# Substitutions in a nanobody against a tail assembly protein

The starting design was a 121-residue nanobody with no reliably predicted position on its target, a tail assembly protein (the sequence may be just one domain of it). Every structure and outcome here was computed, and none was measured in a lab.

Target: MTTNSPVVVTMKDIRACKMCSGGTRDFFRRHNMDWSKFLAEGLPEEQFIATGDAMAMQVVNKARERHGR

Starting nanobody: QVQLVESGGGLVQAGGSLRLSCAASGFTDPIVAMAWYRQAPGKEREWVAAIVIRYGDTRYADSVKGRFTISRDNAKNTVYLQMNSLKPEDTAVYYCNVNVRVSRITYSAYWGQGTQVTVSA

Predicted structure:
Amino acid sequence: MTTNSPVVVTMKDIRACKMCSGGTRDFFRRHNMDWSKFLAEGLPEEQFIATGDAMAMQVVNKARERHGR
Amino acid sequence: QVQLVESGGGLVQAGGSLRLSCAASGFTDPIVAMAWYRQAPGKEREWVAAIVIRYGDTRYADSVKGRFTISRDNAKNTVYLQMNSLKPEDTAVYYCNVNVRVSRITYSAYWGQGTQVTVSA
């Protein structure tokens, strides 16, 4: 069964992609994504998808894998 | 075939307004998000604004917040960027970006050819 509910991306998914923490914070700033909210509870996958960034798409893929999707 | 057709660029005086359009056609996969980027001479391409299609949520770069508005026409798969109170710093080639869901776990990004916006002092 496939669910259409959004997957929540967290810091686990950033680490799974082996992305540099400084680059990740700069990415959030450039796209006006809430870093504090991300650290506290994560962000829905659509925010990452809306950036159009290839690395953001990799992070979403890791998050979906982690959730069995 | 997939097409992104950008329009609405031009030359305008500081304080003026322009409205950019990006018409998306030929997509067989669901569009999830659309965005505008810009690239000024000698600078890296920067994100300007985005809209999540499903919910209509919008986000803006701090440099344009309050001046630019992204919106869409659901019936036409068209996204707009209304640019008000233009400054010379807004001079750039503006690119449309469309993101589609290809499968459960795969997304694809498409880019337009760009439209020039020039803001004179």
């Amino acid at each position: 069964m496939t669910t259409n509910s959004p997957v929540v991306v967290t810091m686990k998914d950033i680490r799974a992609c082996k992305m540099c923490s400084g680059g990740t914070r700069d990415f959030f700033r450039r796209h006006n994504m809430d870093w504090s909210k991300f650290l506290a509870e994560g962000l829905p996958e659509e925010q990452f998808i809306a950036t159009g960034d290839a690395m953001a798409m990799q992070v979403v893929n890791k998050a979906r894998e982690r959730h069995g999707r | 075939q997939v097409q992104l057709v950008e329009s609405g660029g031009g030359l305008v005086q500081a304080g003026g307004s322009l409205r950019l359009s990006c018409a998306a056609s030929g997509f067989t996969d669901p569009i999830v998000a659309m965005a505008w980027y810009r690239q000024a001479p000698g600078k890296e391409r920067e994100w300007v604004a985005a809209i999540v299609i499903r919910y209509g949520d919008t986000r803006y770069a701090d440099s344009v917040k309050g001046r630019f508005t992204i919106s869409r026409d659901n019936a036409k798969n068209t996204v707009y960027l209304q640019m008000n109170s233009l400054k010379p710093e807004d001079t750039a080639v503006y690119y449309c970006n469309v993101n589609v869901r290809v499968s459960r776990i795969t997304y694809s990004a498409y880019w337009g050819q760009g439209t020039q916006v020039t803001v004179s002092a």

Residues are numbered sequentially along each chain, without an antibody numbering scheme. Each mutant added one substitution to the best design so far.

## A109S

The binder's A109, in CDR3, had no contacts that could be assigned, given the uncertain starting pose. Against the starting design, A109S likely won on binding, and it was carried forward. The serine only grazed target G52. A hydroxyl may suit the exposed backbone of that loop, but so faint a contact hardly explains the gain.

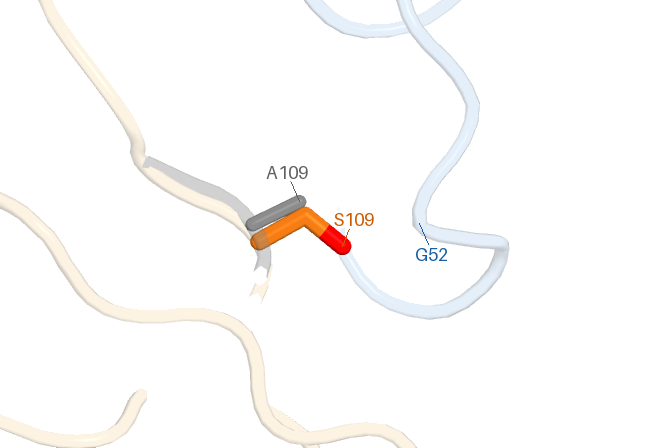
A109S near target G52, with the old side chain gray, the new one orange and target residues blue. In every panel, a dashed line is a polar contact in that particular model; some don't hold up in repeat predictions, and the text doesn't count them.

## A35M

In CDR1, the binder's A35 brushed target A50. After A35M, the predicted affinity was far lower, so alanine stayed. The nanobody could no longer be placed with confidence, which suggests there was too little room for methionine's long side chain.

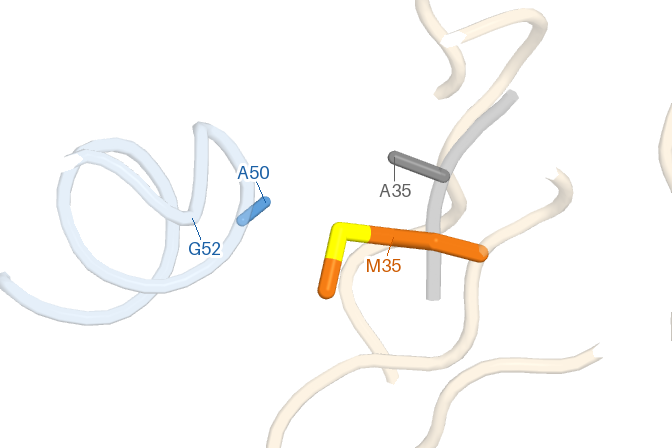
A35M with target A50 and G52.

## Y107H

Y107, in CDR3, hydrogen-bonded to target E45 and lay against I49, M57 and V60. With Y107H, engagement with the target was predicted to be enhanced, and the substitution was kept. Histidine held on to target I49 and M57 but gave up the other two, while binder I105 came to rest on target R64. The smaller ring may have fitted this hydrophobic patch in a way that let the rest of the loop settle.

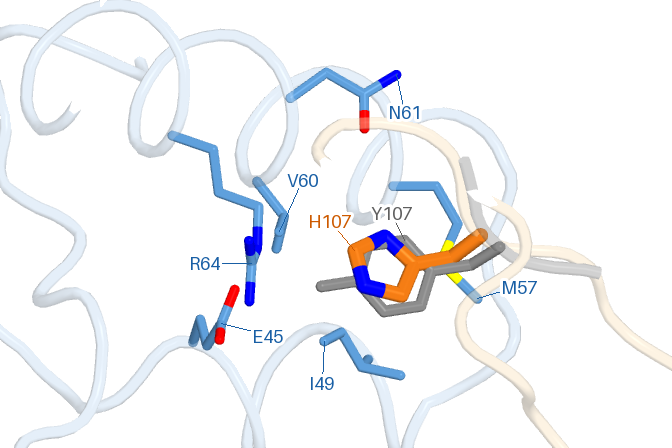
Y107H among target E45, I49, M57, V60, N61 and R64.

## N97S

At the base of CDR3, N97 made glancing contact with target A50, T51 and G52. Against the best design so far, N97S likely lost on binding and was dropped. Serine made no lasting contact with the target, probably because it was too short to reach the surface that asparagine had skimmed.

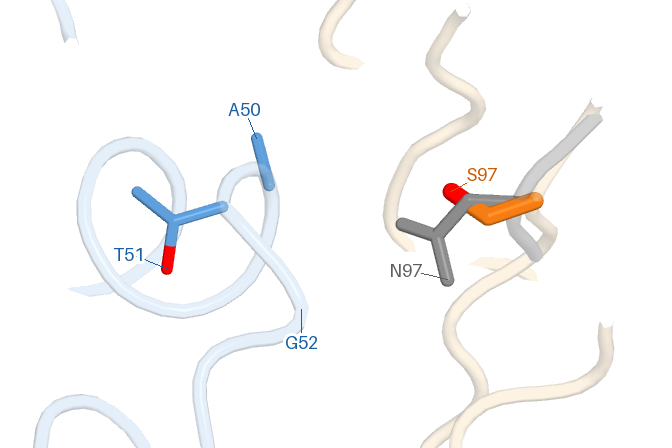
N97S beside target A50, T51 and G52.

## V32T

The binder's V32, in CDR1, sat against E46 and I49 on a target helix. The modelled affinity was lower after V32T, and valine remained. Threonine only brushed I49, although binder A33 gained packing against that residue and binder Y55 against target E46. Threonine is close to valine in shape, so the likely cost was putting a polar hydroxyl where a methyl group had fitted.

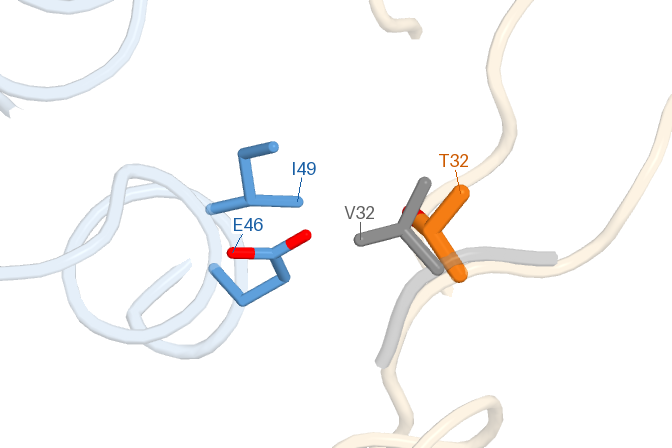
V32T with target E46 and I49.

## R59Y

From CDR2, R59 hydrogen-bonded to the backbone of target H31 and Q47. R59Y was expected to impair engagement severely and was set aside. The mutant had no dependable pose. Arginine can donate hydrogen bonds in several directions from a flexible stalk, and a rigid tyrosine probably could not bridge the same backbone groups.

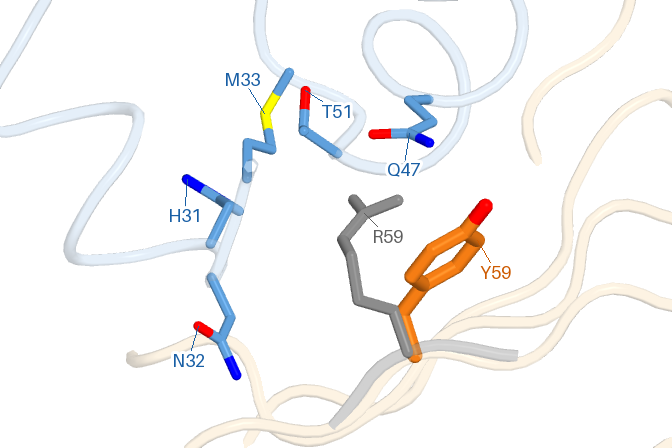
R59Y laid onto the earlier design's pose, with target H31, N32, M33, Q47 and T51.

## H107E

The binder's H107 rested on target I49 and M57. Compared with the best design so far, H107E likely lost on binding, so histidine stayed. Glutamate found no stable partner, and contacts shifted elsewhere. Binder Y37 lost its hydrogen bond to target H31 and binder I105 left target R64, while binder W47 met target R30 and binder R101 formed a salt bridge with target E46. A charged carboxylate presumably suited the hydrophobic patch poorly enough to move the whole nanobody.

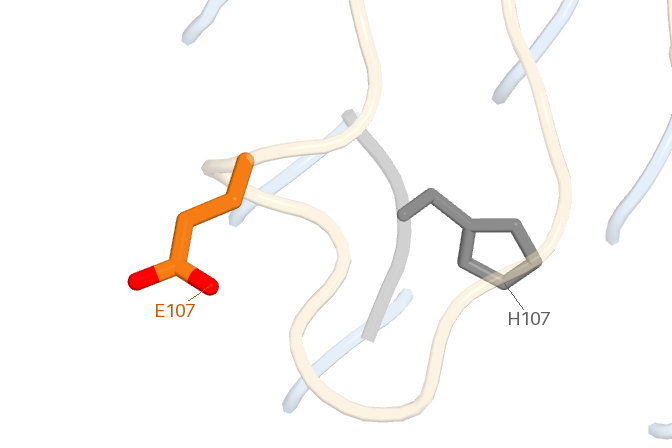
H107E, with the old binder laid onto the new pose and no target residue close enough to draw.

## A50V

The binder's A50, in CDR2, lightly touched the target's own A50. After A50V, the computed affinity was much lower, and the mutant was discarded. No clear binding pose emerged. Two alanines facing each other may leave a gap too narrow for a branched side chain.

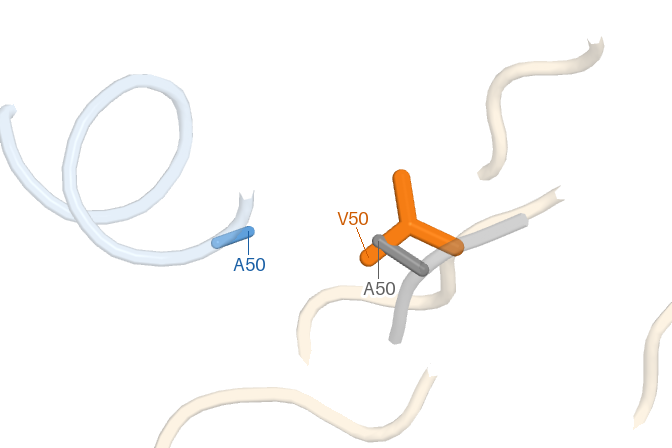
The binder's A50V next to target A50.

## V32R

Binder V32 still leaned on target E46 and I49. With V32R, predicted engagement was badly impaired, and valine was again retained. Arginine might in principle have paired with E46, but the nanobody had no well-defined position at all. Together with the threonine result, this suggests a site that prefers a compact, nonpolar side chain.

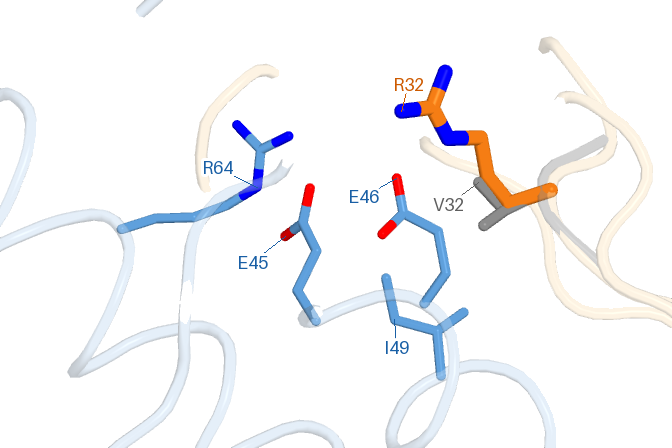
V32R laid onto the earlier design's pose, with target E45, E46, I49 and R64.

## I105R

I105, in CDR3, made a backbone hydrogen bond to target N61 and lay against R64 and E65. I105R likely beat the best design so far on binding and was adopted. Arginine kept the N61 bond and the E65 contact, traded R64 for target R69, and hydrogen-bonded to the R69 backbone. Its length and hydrogen-bonding tip probably let it catch the end of the target chain, which isoleucine had not.

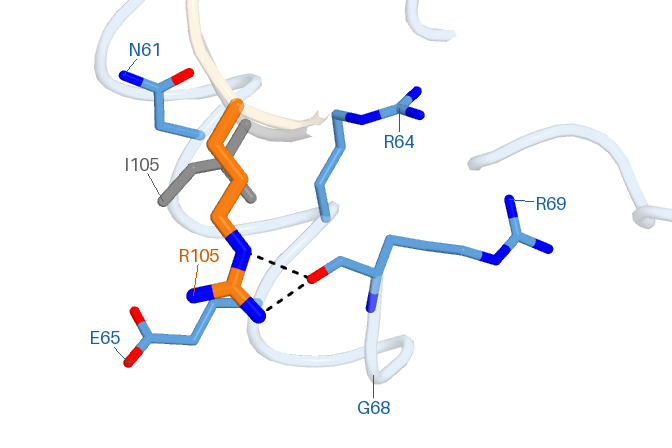
I105R with target N61, R64, E65, G68 and R69.

## Y55D

In CDR2, Y55 just skimmed target P6 and E46. The predicted affinity was higher after Y55D, which was carried forward. Aspartate itself had no persistent contact with the target, but its neighbor R54 now rested on target P6, while binder R105 stopped packing against target R69. The benefit may have been indirect, with the loss of a bulky ring making room for R54.

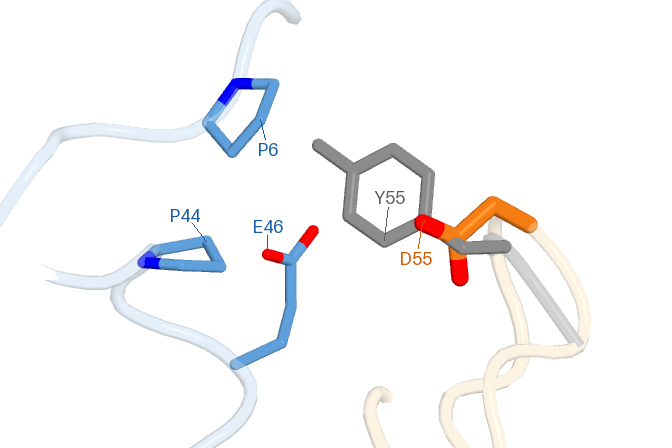
Y55D near target P6, P44 and E46.

## V100T

V100 belonged to CDR3 but had no regular contact with the target. With V100T, engagement was expected to be roughly preserved, and the design was left as it was. Threonine also stayed off the target, though binder R105 gained packing against target N61. A swap between similar shapes probably mattered little away from the interface.

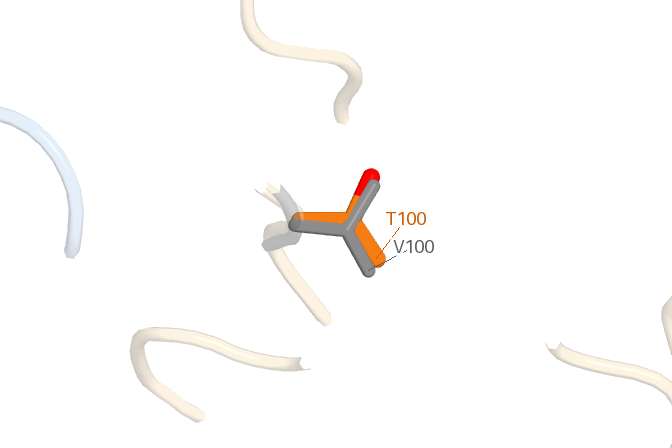
V100T, with no target residue near enough to draw.

## R105G

Binder R105 hydrogen-bonded through its backbone to target N61, lay against E65 and bonded to the backbone of R69. Against the best design so far, R105G likely lost on binding by a wide margin and was rejected. Glycine only grazed target N61 and R64, and binder R104 lost its backbone hydrogen bond to R64. Removing the side chain probably both cost direct contacts and loosened the loop.

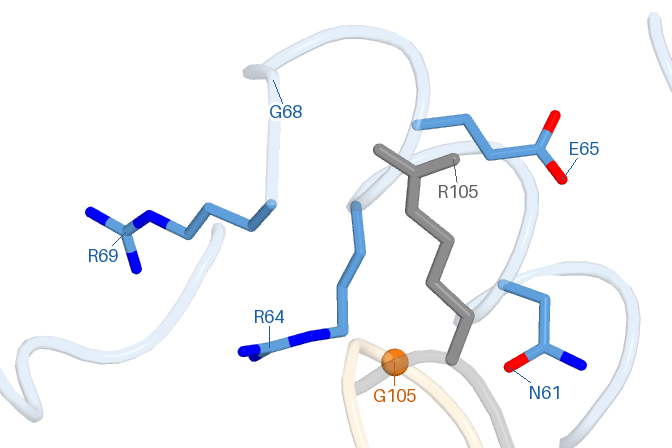
R105G with target N61, R64, E65, G68 and R69.

## R101L

R101, in CDR3, formed a salt bridge with target E45 while sitting close to the like charge of target R64. After R101L, the modelled affinity was far lower, so arginine stayed. Leucine made no sustained contact, although binder H107 picked up target V60. The salt bridge was apparently worth much more than any relief from repulsion.

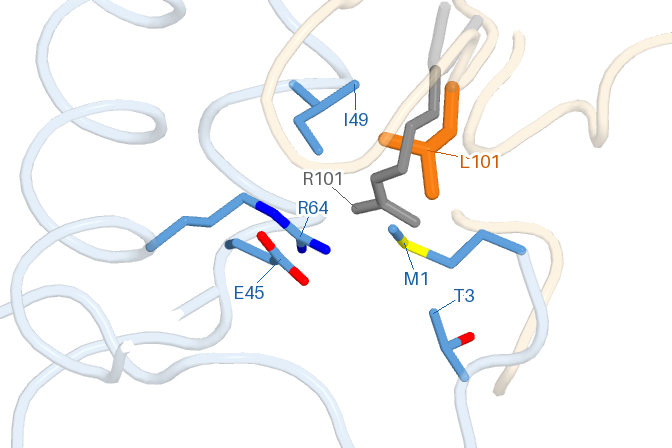
R101L with target M1, T3, E45, I49 and R64.

## R105Y

The binder's R105 still linked CDR3 to target N61, E65 and R69. R105Y was predicted to impair engagement and was not kept. Tyrosine lay against target N61, R64, E65 and R69 and retained a bond to the R69 backbone, but the backbone bond to N61 was gone. Broad packing may explain why it cost less than glycine, though it did not seem to replace arginine's charge and hydrogen-bond geometry.

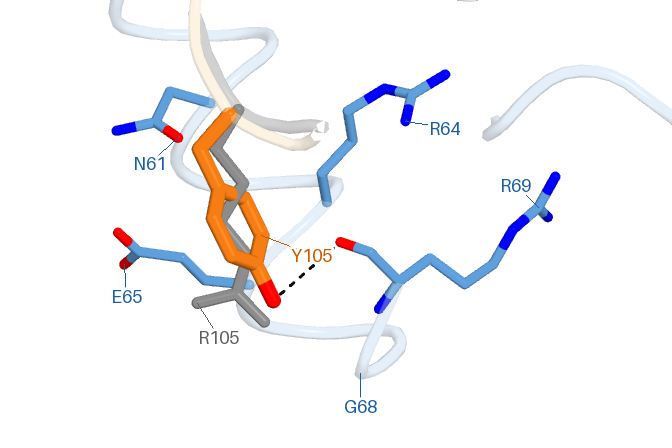
R105Y among target N61, R64, E65, G68 and R69.

## R54M

R54, in CDR2, rested on target P6 and formed a salt bridge with E46. R54M likely lost heavily on binding to the best design so far and was dropped. Methionine merely brushed E46, and binder R105 lost its backbone bond to target N61 while regaining packing against R69. Methionine is long and flexible too, so the missing positive charge was the likeliest cause.

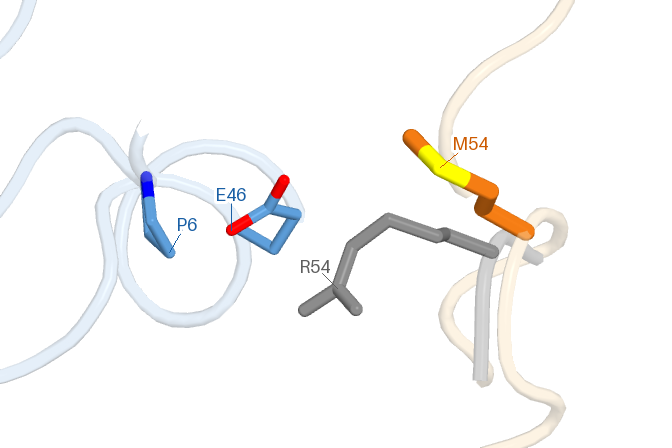
R54M beside target P6 and E46.

## V52L

Also in CDR2, V52 sat against target E46. The computed affinity was much lower after V52L, and valine stayed. The mutant could not be reliably positioned on the target. Leucine is also hydrophobic, so its extra carbon and different branching probably spoiled a close fit.

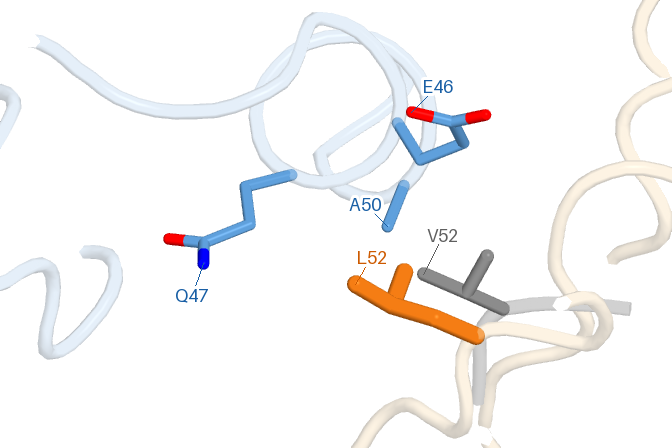
V52L with target E46, Q47 and A50.

## The design with A109S, Y107H, I105R and Y55D

The best design overall carried these four substitutions. It was predicted to bind far better than the start, with a confidently modelled interface.

Final nanobody: QVQLVESGGGLVQAGGSLRLSCAASGFTDPIVAMAWYRQAPGKEREWVAAIVIRDGDTRYADSVKGRFTISRDNAKNTVYLQMNSLKPEDTAVYYCNVNVRVSRRTHSSYWGQGTQVTVSA

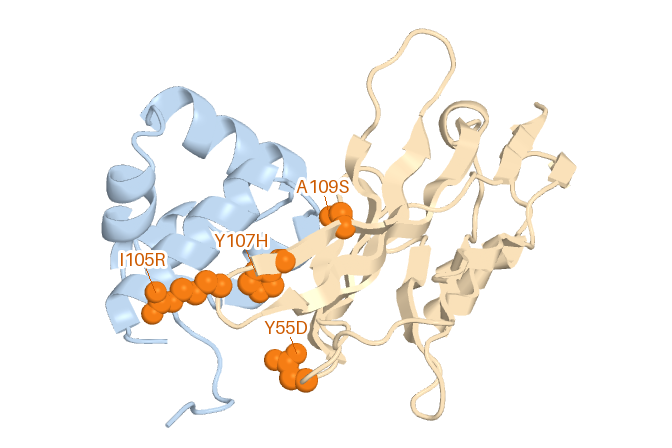
The whole final complex, with the target pale blue, the binder pale orange and the side chains that differ from the start as orange spheres.

## What this target wants from a binder

The predictions favored arginines at four binder positions. R54 and R101 formed salt bridges with target E46 and E45, respectively, while R59 and R105 hydrogen-bonded to the target's backbone. Every replacement of these arginines lowered predicted binding.

Around target E46, I49 and M57, the predictions favored moderately sized side chains: valine at binder positions 32 and 52, and histidine at 107. Binder N99 also met this patch, R104 held target R64 and R69, and framework residues Y37, W47, Y60 and D62 engaged the region around target H31 and N32, though none of these was varied. Serine at binder position 109, aspartate at 55 and asparagine at 97 were preferred despite little or no direct contact.

The models argued against extra bulk at binder positions 35, 50 and 52, a polar or charged residue at 32, a negative charge at 107 and glycine at 105. Even the lightly touching alanines at 35 and 50 appeared to have little room to grow.